# A nanobody against a Methanocella peroxiredoxin

Target, peroxiredoxin from Methanocella sp. CWC-04: MEGYRANIGYRAPDFKLKNENGSQVSFHDWREDMQAVLVFIKAVDDRHTRELLIYLKDDAERIESREGRIIAVSYGNVRFNKRLVKELDLPFHILSDEGCDVIKTYGIFNEYDKLVGPAIFVINKGGIIRYIYTASNPEDVPEDTDILAALQGIVSPIMTEHV

Starting nanobody, numbered sequentially along the chain: QVQLQESGGGLVQAGGSLRLSCAASGSIDSSFALGWYRQAPGKQRELVAVIYNGRTNYADSVKGRFTISRDNAKNTVYLQMDSLRPEDTAVYYCNAVDLGGDGEQYWGQGTQVTVSS

In silico complex, binder last:
């Protein structure tokens, strides 16, 4: 990986972050032979963030049926993430990226807001990024059929895959 | 249960055109991805084109030459194949994927397309 390239067709950058219980998670080790739905969220407890997390919770079985695992990354601290996981009864972890190092490595850092809105990467079993969604505002959310199609190997046509 | 029936295959000279049709019957709705795969002798089955949720995706080798479309009234998906080449020779399979469910796939029987030079 040439430094900061987290793009379709490239291996997802590895990272190590603490989950909401304080335990270290190494992304590719955690993923093993599974696909991944890697979700970047703002460290805010608002309607949009809750709706996205609940939508992912509701899709968790469909994602698992496609041999996918969900993991989220936030610039919030461990305690903030734990509260959110517990209150929403999430079946997946939220990792703490307080320094925004992983957010920056994935090319989705915004200097004003740290993140404008959610970003989602679908990573195949080989660790290759197959789908990227980036919100242009806090109210943007991905269509669930796009995530499921990416896990199925039926990726949405992007302008060019050569970018 | 979903059943898929292909038609429109055949023999055509290089540079020619064919239009494949796939009629879908059974429990199919808007949450399904509909598409075409092909398999040449000794090769793995590969995606040719898919349409779902207003989006299309094409294999690089067919972009600009093939067009997928569907007729919702007839539950039929089409593959218009123009500027055919000998390397397009394959059995073409219709495919349906239940994206709204657990990703169940349904396949047609296949239709042979042979492009002579």

Every structure and binding outcome here comes from computation rather than experiment.

## CDR2 and CDR3

Q: Is N53D/R55I/G101H/G103A predicted to make the starting nanobody less effective at binding?

A: Yes, far less effective, so the start remains the running best. In its CDR2, N53 hydrogen-bonds to target E143 and T145, and R55 forms a salt bridge with target D146. In CDR3, the backbones of G101 and G103 hydrogen-bond to target R66 and Q152, respectively. The variant cannot be placed reliably. Adding a negative charge and removing a positive one beside acidic residues may hurt, but no change is isolated.

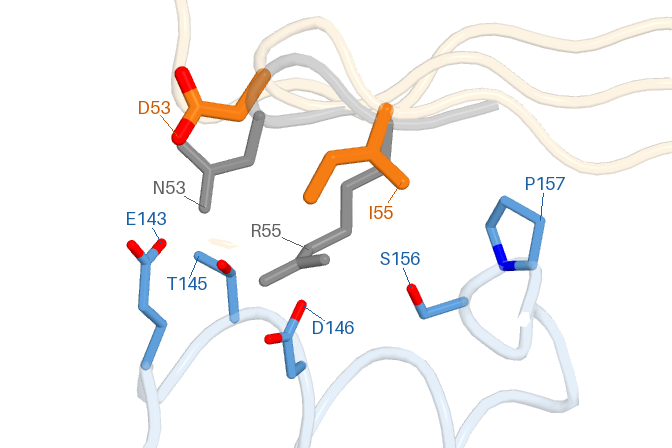
R55I and N53D, laid onto the earlier pose near target E143, T145 and D146, with old side chains gray, new ones orange and target residues blue. Dashes in these pictures mark polar contacts in a single prediction; the description keeps to bonds found in a majority of the models.

Q: Is V50S computed to be affinity-enhancing, affinity-reducing or neutral?

A: Affinity-reducing, and it is dropped. V50 in CDR2 rests against target I154, whereas serine hydrogen-bonds to that residue's backbone. Binder L99 gains contact with target T145, but binder V97 loses target Q152. In this setting, the polar bond apparently does not repay the lost packing.

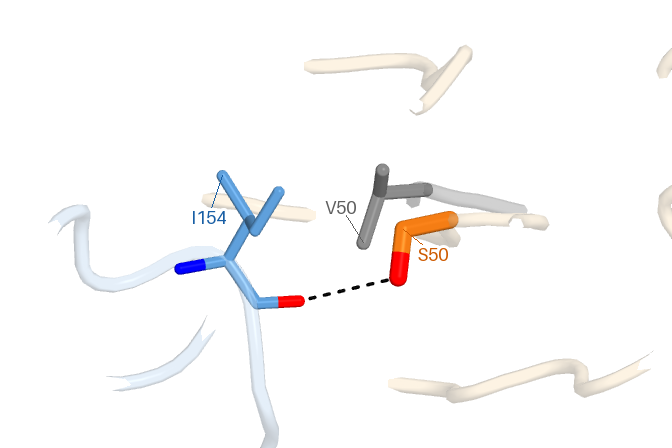
V50S beside target I154.

Q: Relative to the running best, would G103M be expected to raise or lower binding?

A: Lower it sharply, most likely, so glycine stays. The G103 backbone hydrogen-bonds to target Q152, but with methionine no dependable pose emerges. A long side chain may crowd this spot or alter the shape of CDR3.

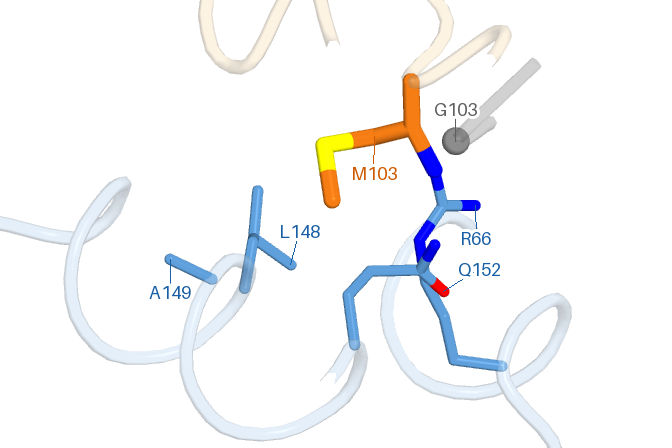
G103M near target R66, L148, A149 and Q152.

Q: What is the expected binding outcome of N57W?

A: Probably diminished binding, and the variant is set aside. N57 in CDR2 touches target V155 and hydrogen-bonds to its backbone. Tryptophan keeps the contact without the bond. Binder L99 gains target T145, while binder R55 loses its packing against target D146. The large ring may fit too poorly to compensate.

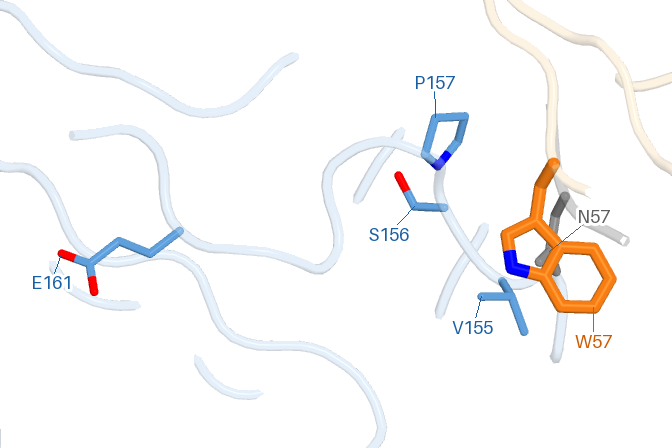
N57W near target V155, S156 and P157.

Q: Is R55Q/V97L/D102E/G103Y predicted to improve complementarity at the interface?

A: No, modelled binding worsens greatly, and the start is retained. Beforehand, R55 pairs with target D146, V97 and G103 engage target Q152, and D102 grazes target S65 and R66. Afterward, the binder's placement is uncertain. The lost positive charge and the bulk at 103 are both suspects, but their effects cannot be separated from the other changes.

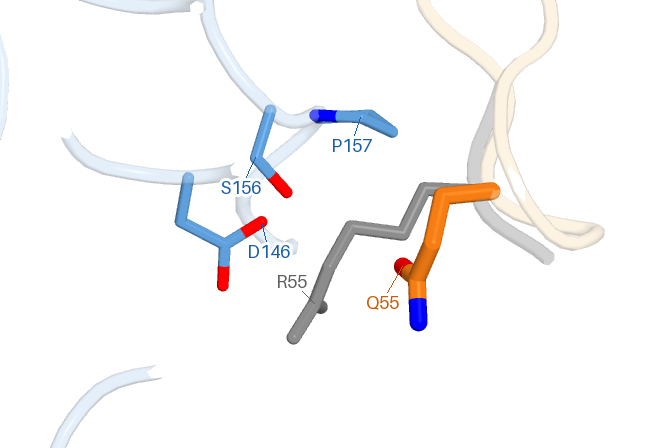
R55Q, laid onto the earlier pose near target D146, S156 and P157.

## CDR3 and the target's helices

Q: Is G100L predicted to disrupt the binder's association with the target?

A: No, it is predicted to promote association, and the variant becomes the running best. Leucine preserves the glycine's backbone hydrogen bond to target R62 and adds a side chain that lies against target T145. Binder L99 also reaches that threonine, though it does so with V50S and N57W too. The new leucine's own packing is therefore the likelier source of the gain.

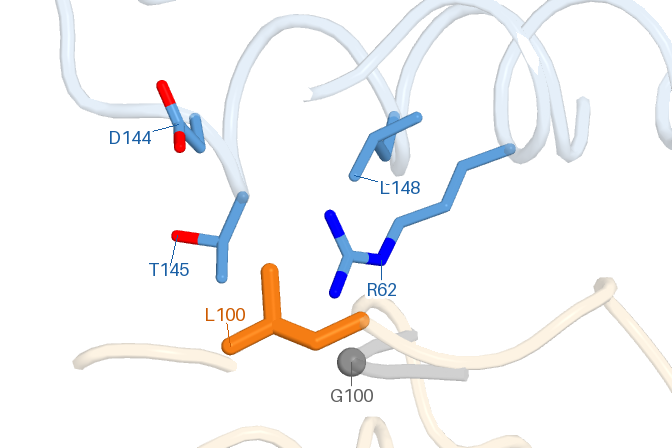
G100L near target R62, D144, T145 and L148.

Q: Is F32Y/D98Y/E104D/Q105A expected to leave the binder less effective?

A: Yes, predicted binding is weaker, and none of these changes is kept. The D98 backbone hydrogen-bonds to target R66, which tyrosine only brushes. Q105 loses its faint contact with target Q152, and binder positions 32 and 104 make no lasting contact before or after. Binder Y52 gains a hydrogen bond to target D146. The lost bond to target R66 is a plausible cause, though D98Y is not tested alone.

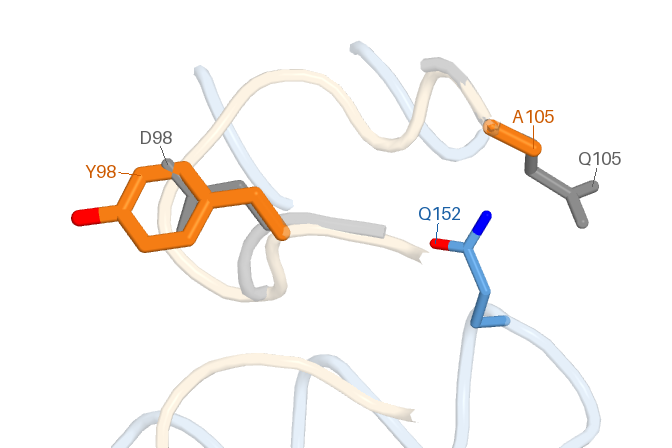
D98Y and Q105A, with target Q152.

Q: Would L99F/G101Q be predicted to enhance affinity, reduce it or be neutral?

A: To reduce it greatly, so both changes are discarded. L99 nestles against target T145 and A149, and the backbones of L99 and G101 both hydrogen-bond to target R66. The variant has no trustworthy pose. Larger side chains may not fit where the loop runs so close to the target, but either change could be responsible.

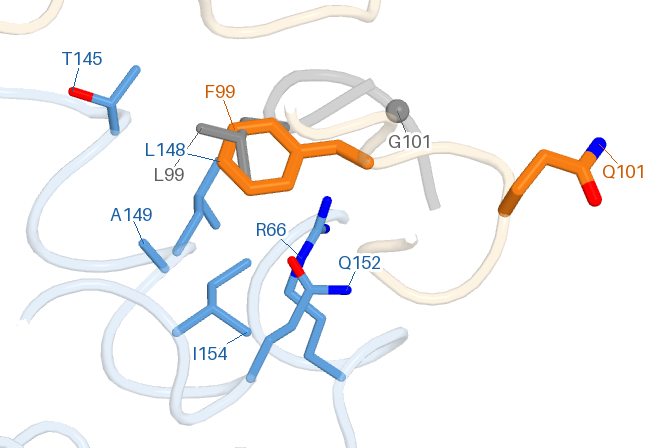
L99F and G101Q near target R66, T145, L148 and A149.

## Around target D146 and I154

Q: Would R55K be expected to raise or lower binding relative to the running best?

A: Raise it, most likely, and K55 is carried forward alongside L100. Arginine and lysine both form a salt bridge with target D146, as suits a positive side chain facing an acid. The contacts do not explain why lysine does better.

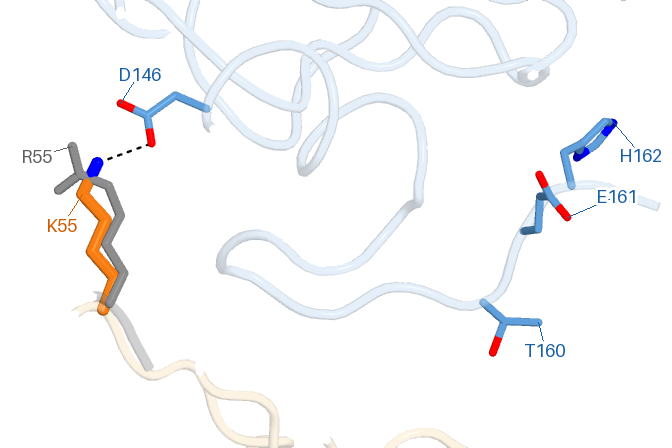
R55K near target D146, T160, E161 and H162.

Q: What binding outcome is expected from A33P?

A: Probably much diminished binding, so alanine stays. A33 in CDR1 only skims target I154, and proline meets it more fully, while binder L99 gains target L148. However, framework residue L47 loses target I154, binder N53 loses its hydrogen bond to target T145, and binder D98 loses its backbone bond to target R66. Proline's rigid backbone may shift the surrounding loops, buying local packing at a wider cost.

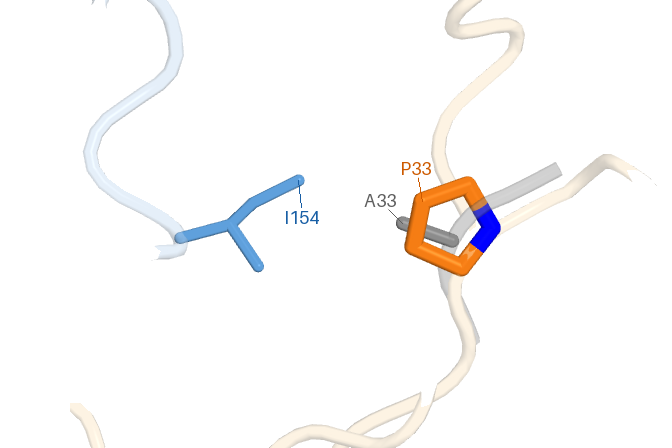
A33P beside target I154.

Q: Does V50S/D102N improve the modelled fit to the target?

A: Yes, predicted binding improves, and this is the new running best. Serine again trades packing against target I154 for a hydrogen bond to its backbone. N102, like the aspartate before it, only grazes target S65 and R66. Binder Y52 gains contact with target T145 and a hydrogen bond to target D146, and binder N57 gains a bond to the backbone of target S156.

V50S alone fared worse earlier, which might suggest that D102N helps. Yet L100 and K55 have arrived since then, so the credit cannot be assigned.

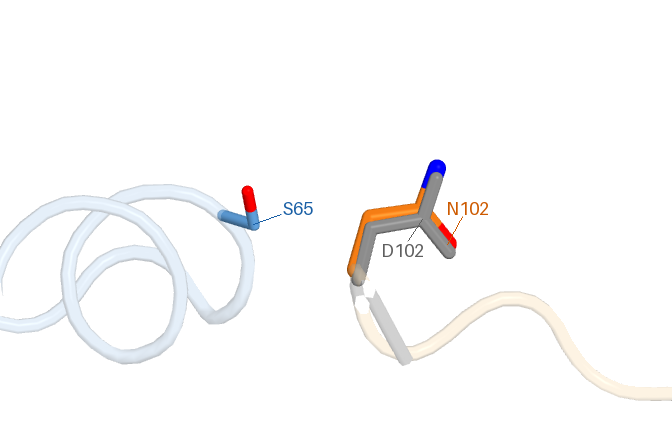
D102N beside target S65.

## The target's I154–S156 loop, S65 and R66

Q: Is F32W/S50V/N57L/G103P expected to disrupt association with the target?

A: No, computed association is stronger, and all four changes are carried forward. V50 restores packing against target I154 in place of serine's hydrogen bond. L57 gives up asparagine's hydrogen bonds to target I154 and S156 but still lies along target I154, V155 and S156. P103 retains the backbone bond to target Q152 and adds contact with target S65 and R66. W32, like phenylalanine, has no persistent target contact.

Elsewhere, binder K55 settles against target D146, and binder N53 loses its bond to target E143. Added nonpolar contact may explain the gain, though this variant singles out no change. It does show that position 103 can accept a compact side chain.

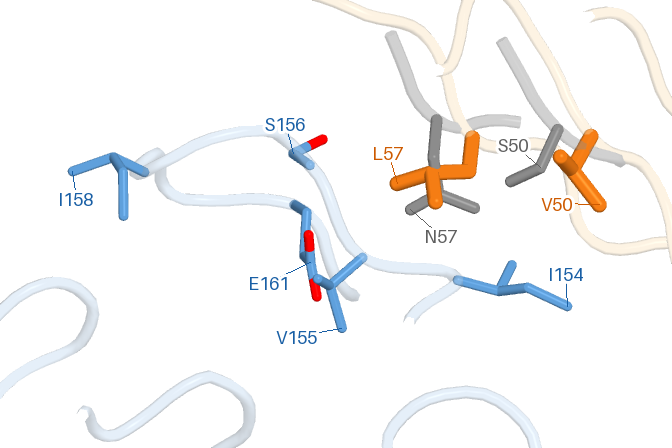
N57L and S50V near target I154, V155 and S156.

Q: Is the reversion L57N predicted to be affinity-enhancing, affinity-reducing or neutral?

A: Affinity-reducing, so leucine stays. L57 covers target I154, V155 and S156, whereas asparagine now makes only glancing contact with the last two and recovers none of its earlier hydrogen bonds. This isolates a benefit of leucine in the present design. Together with N57W, it suggests that the site prefers a medium-sized aliphatic side chain.

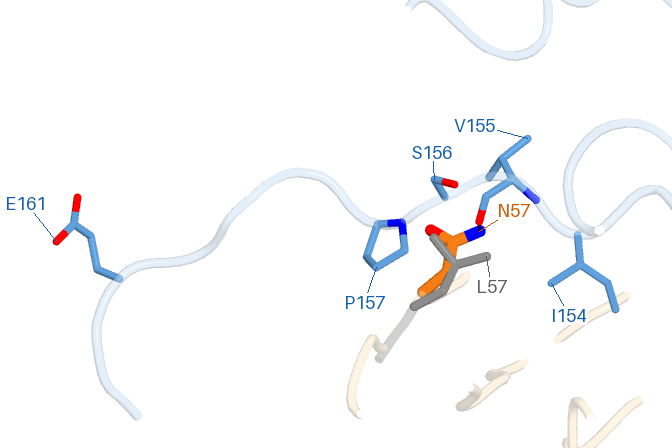
L57N near target I154, V155 and S156.

Q: Compared with the running best, should V50L raise or lower predicted binding?

A: Lower it, most likely, and valine is retained. Both side chains rest against target I154, and binder L57 even gains contact with target M159. The contacts do not account for the decline, although leucine may be too long for this space.

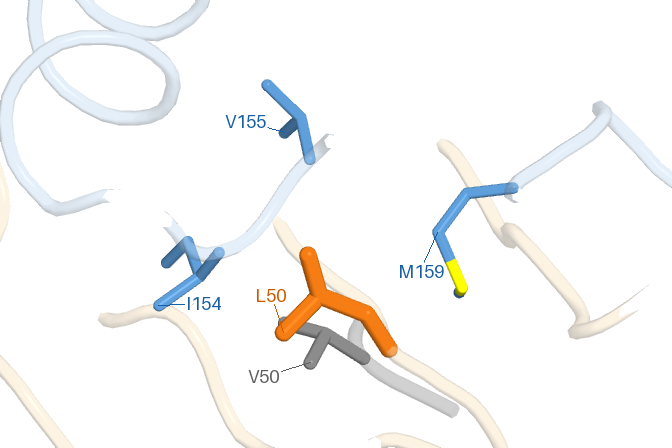
V50L near target I154, V155 and M159.

Q: What is P103D expected to do to binding?

A: Probably diminish it, so proline stays. Aspartate still lies against target S65 and R66, hydrogen-bonds to target Q152 in place of proline's backbone bond, and adds a backbone bond to target S65. Binder N102 gains contact with target S65, while binder K55 loses packing against target D146. Proline may hold the loop in a shape worth more than the extra polar contact.

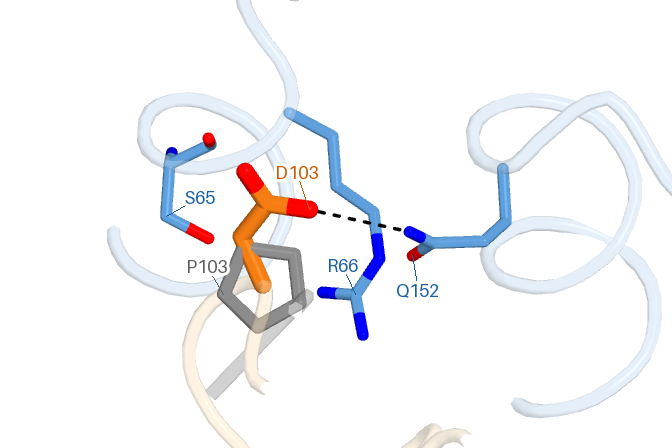
P103D near target S65, R66 and Q152.

## What the target wants from a binder

The best design overall carries F32W/R55K/N57L/G100L/D102N/G103P. It has a confidently modelled interface and is predicted to bind far better than the start.

Final nanobody: QVQLQESGGGLVQAGGSLRLSCAASGSIDSSWALGWYRQAPGKQRELVAVIYNGKTLYADSVKGRFTISRDNAKNTVYLQMDSLRPEDTAVYYCNAVDLLGNPEQYWGQGTQVTVSS

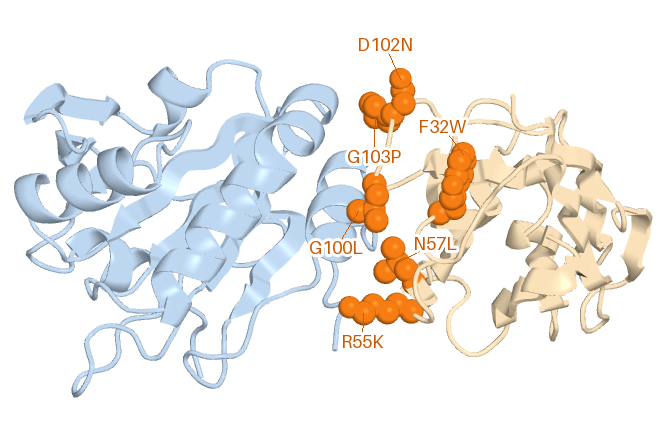
The final complex, with the target pale blue, the binder pale orange and side chains that differ from the start as orange spheres.

Along the target's I154–S156 loop, the predictions favor modest aliphatic side chains: binder L47, V50 and L57. Serine at 50 depends on context, and going larger, to L50 or W57, is disfavored. At target T145 and D146, they favor a positive charge at binder position 55, preferably lysine, with binder Y52 and N53 supplying hydrogen bonds.

In CDR3, the favored designs keep backbone bonds from D98, L99 and G101 to target R66, from L100 to target R62, and from P103 to target Q152. Binder V97 rests against target Q152, and the leucines at 99 and 100 cover target T145. Position 103 does better with proline than aspartate. The separate contributions of binder W32 and N102 remain unknown.

The predictions argue against proline at binder position 33 and methionine at 103. Less certainly, since these changes come only in groups, they also discourage removing the charge at 55 or adding bulk at 98, 99 and 101.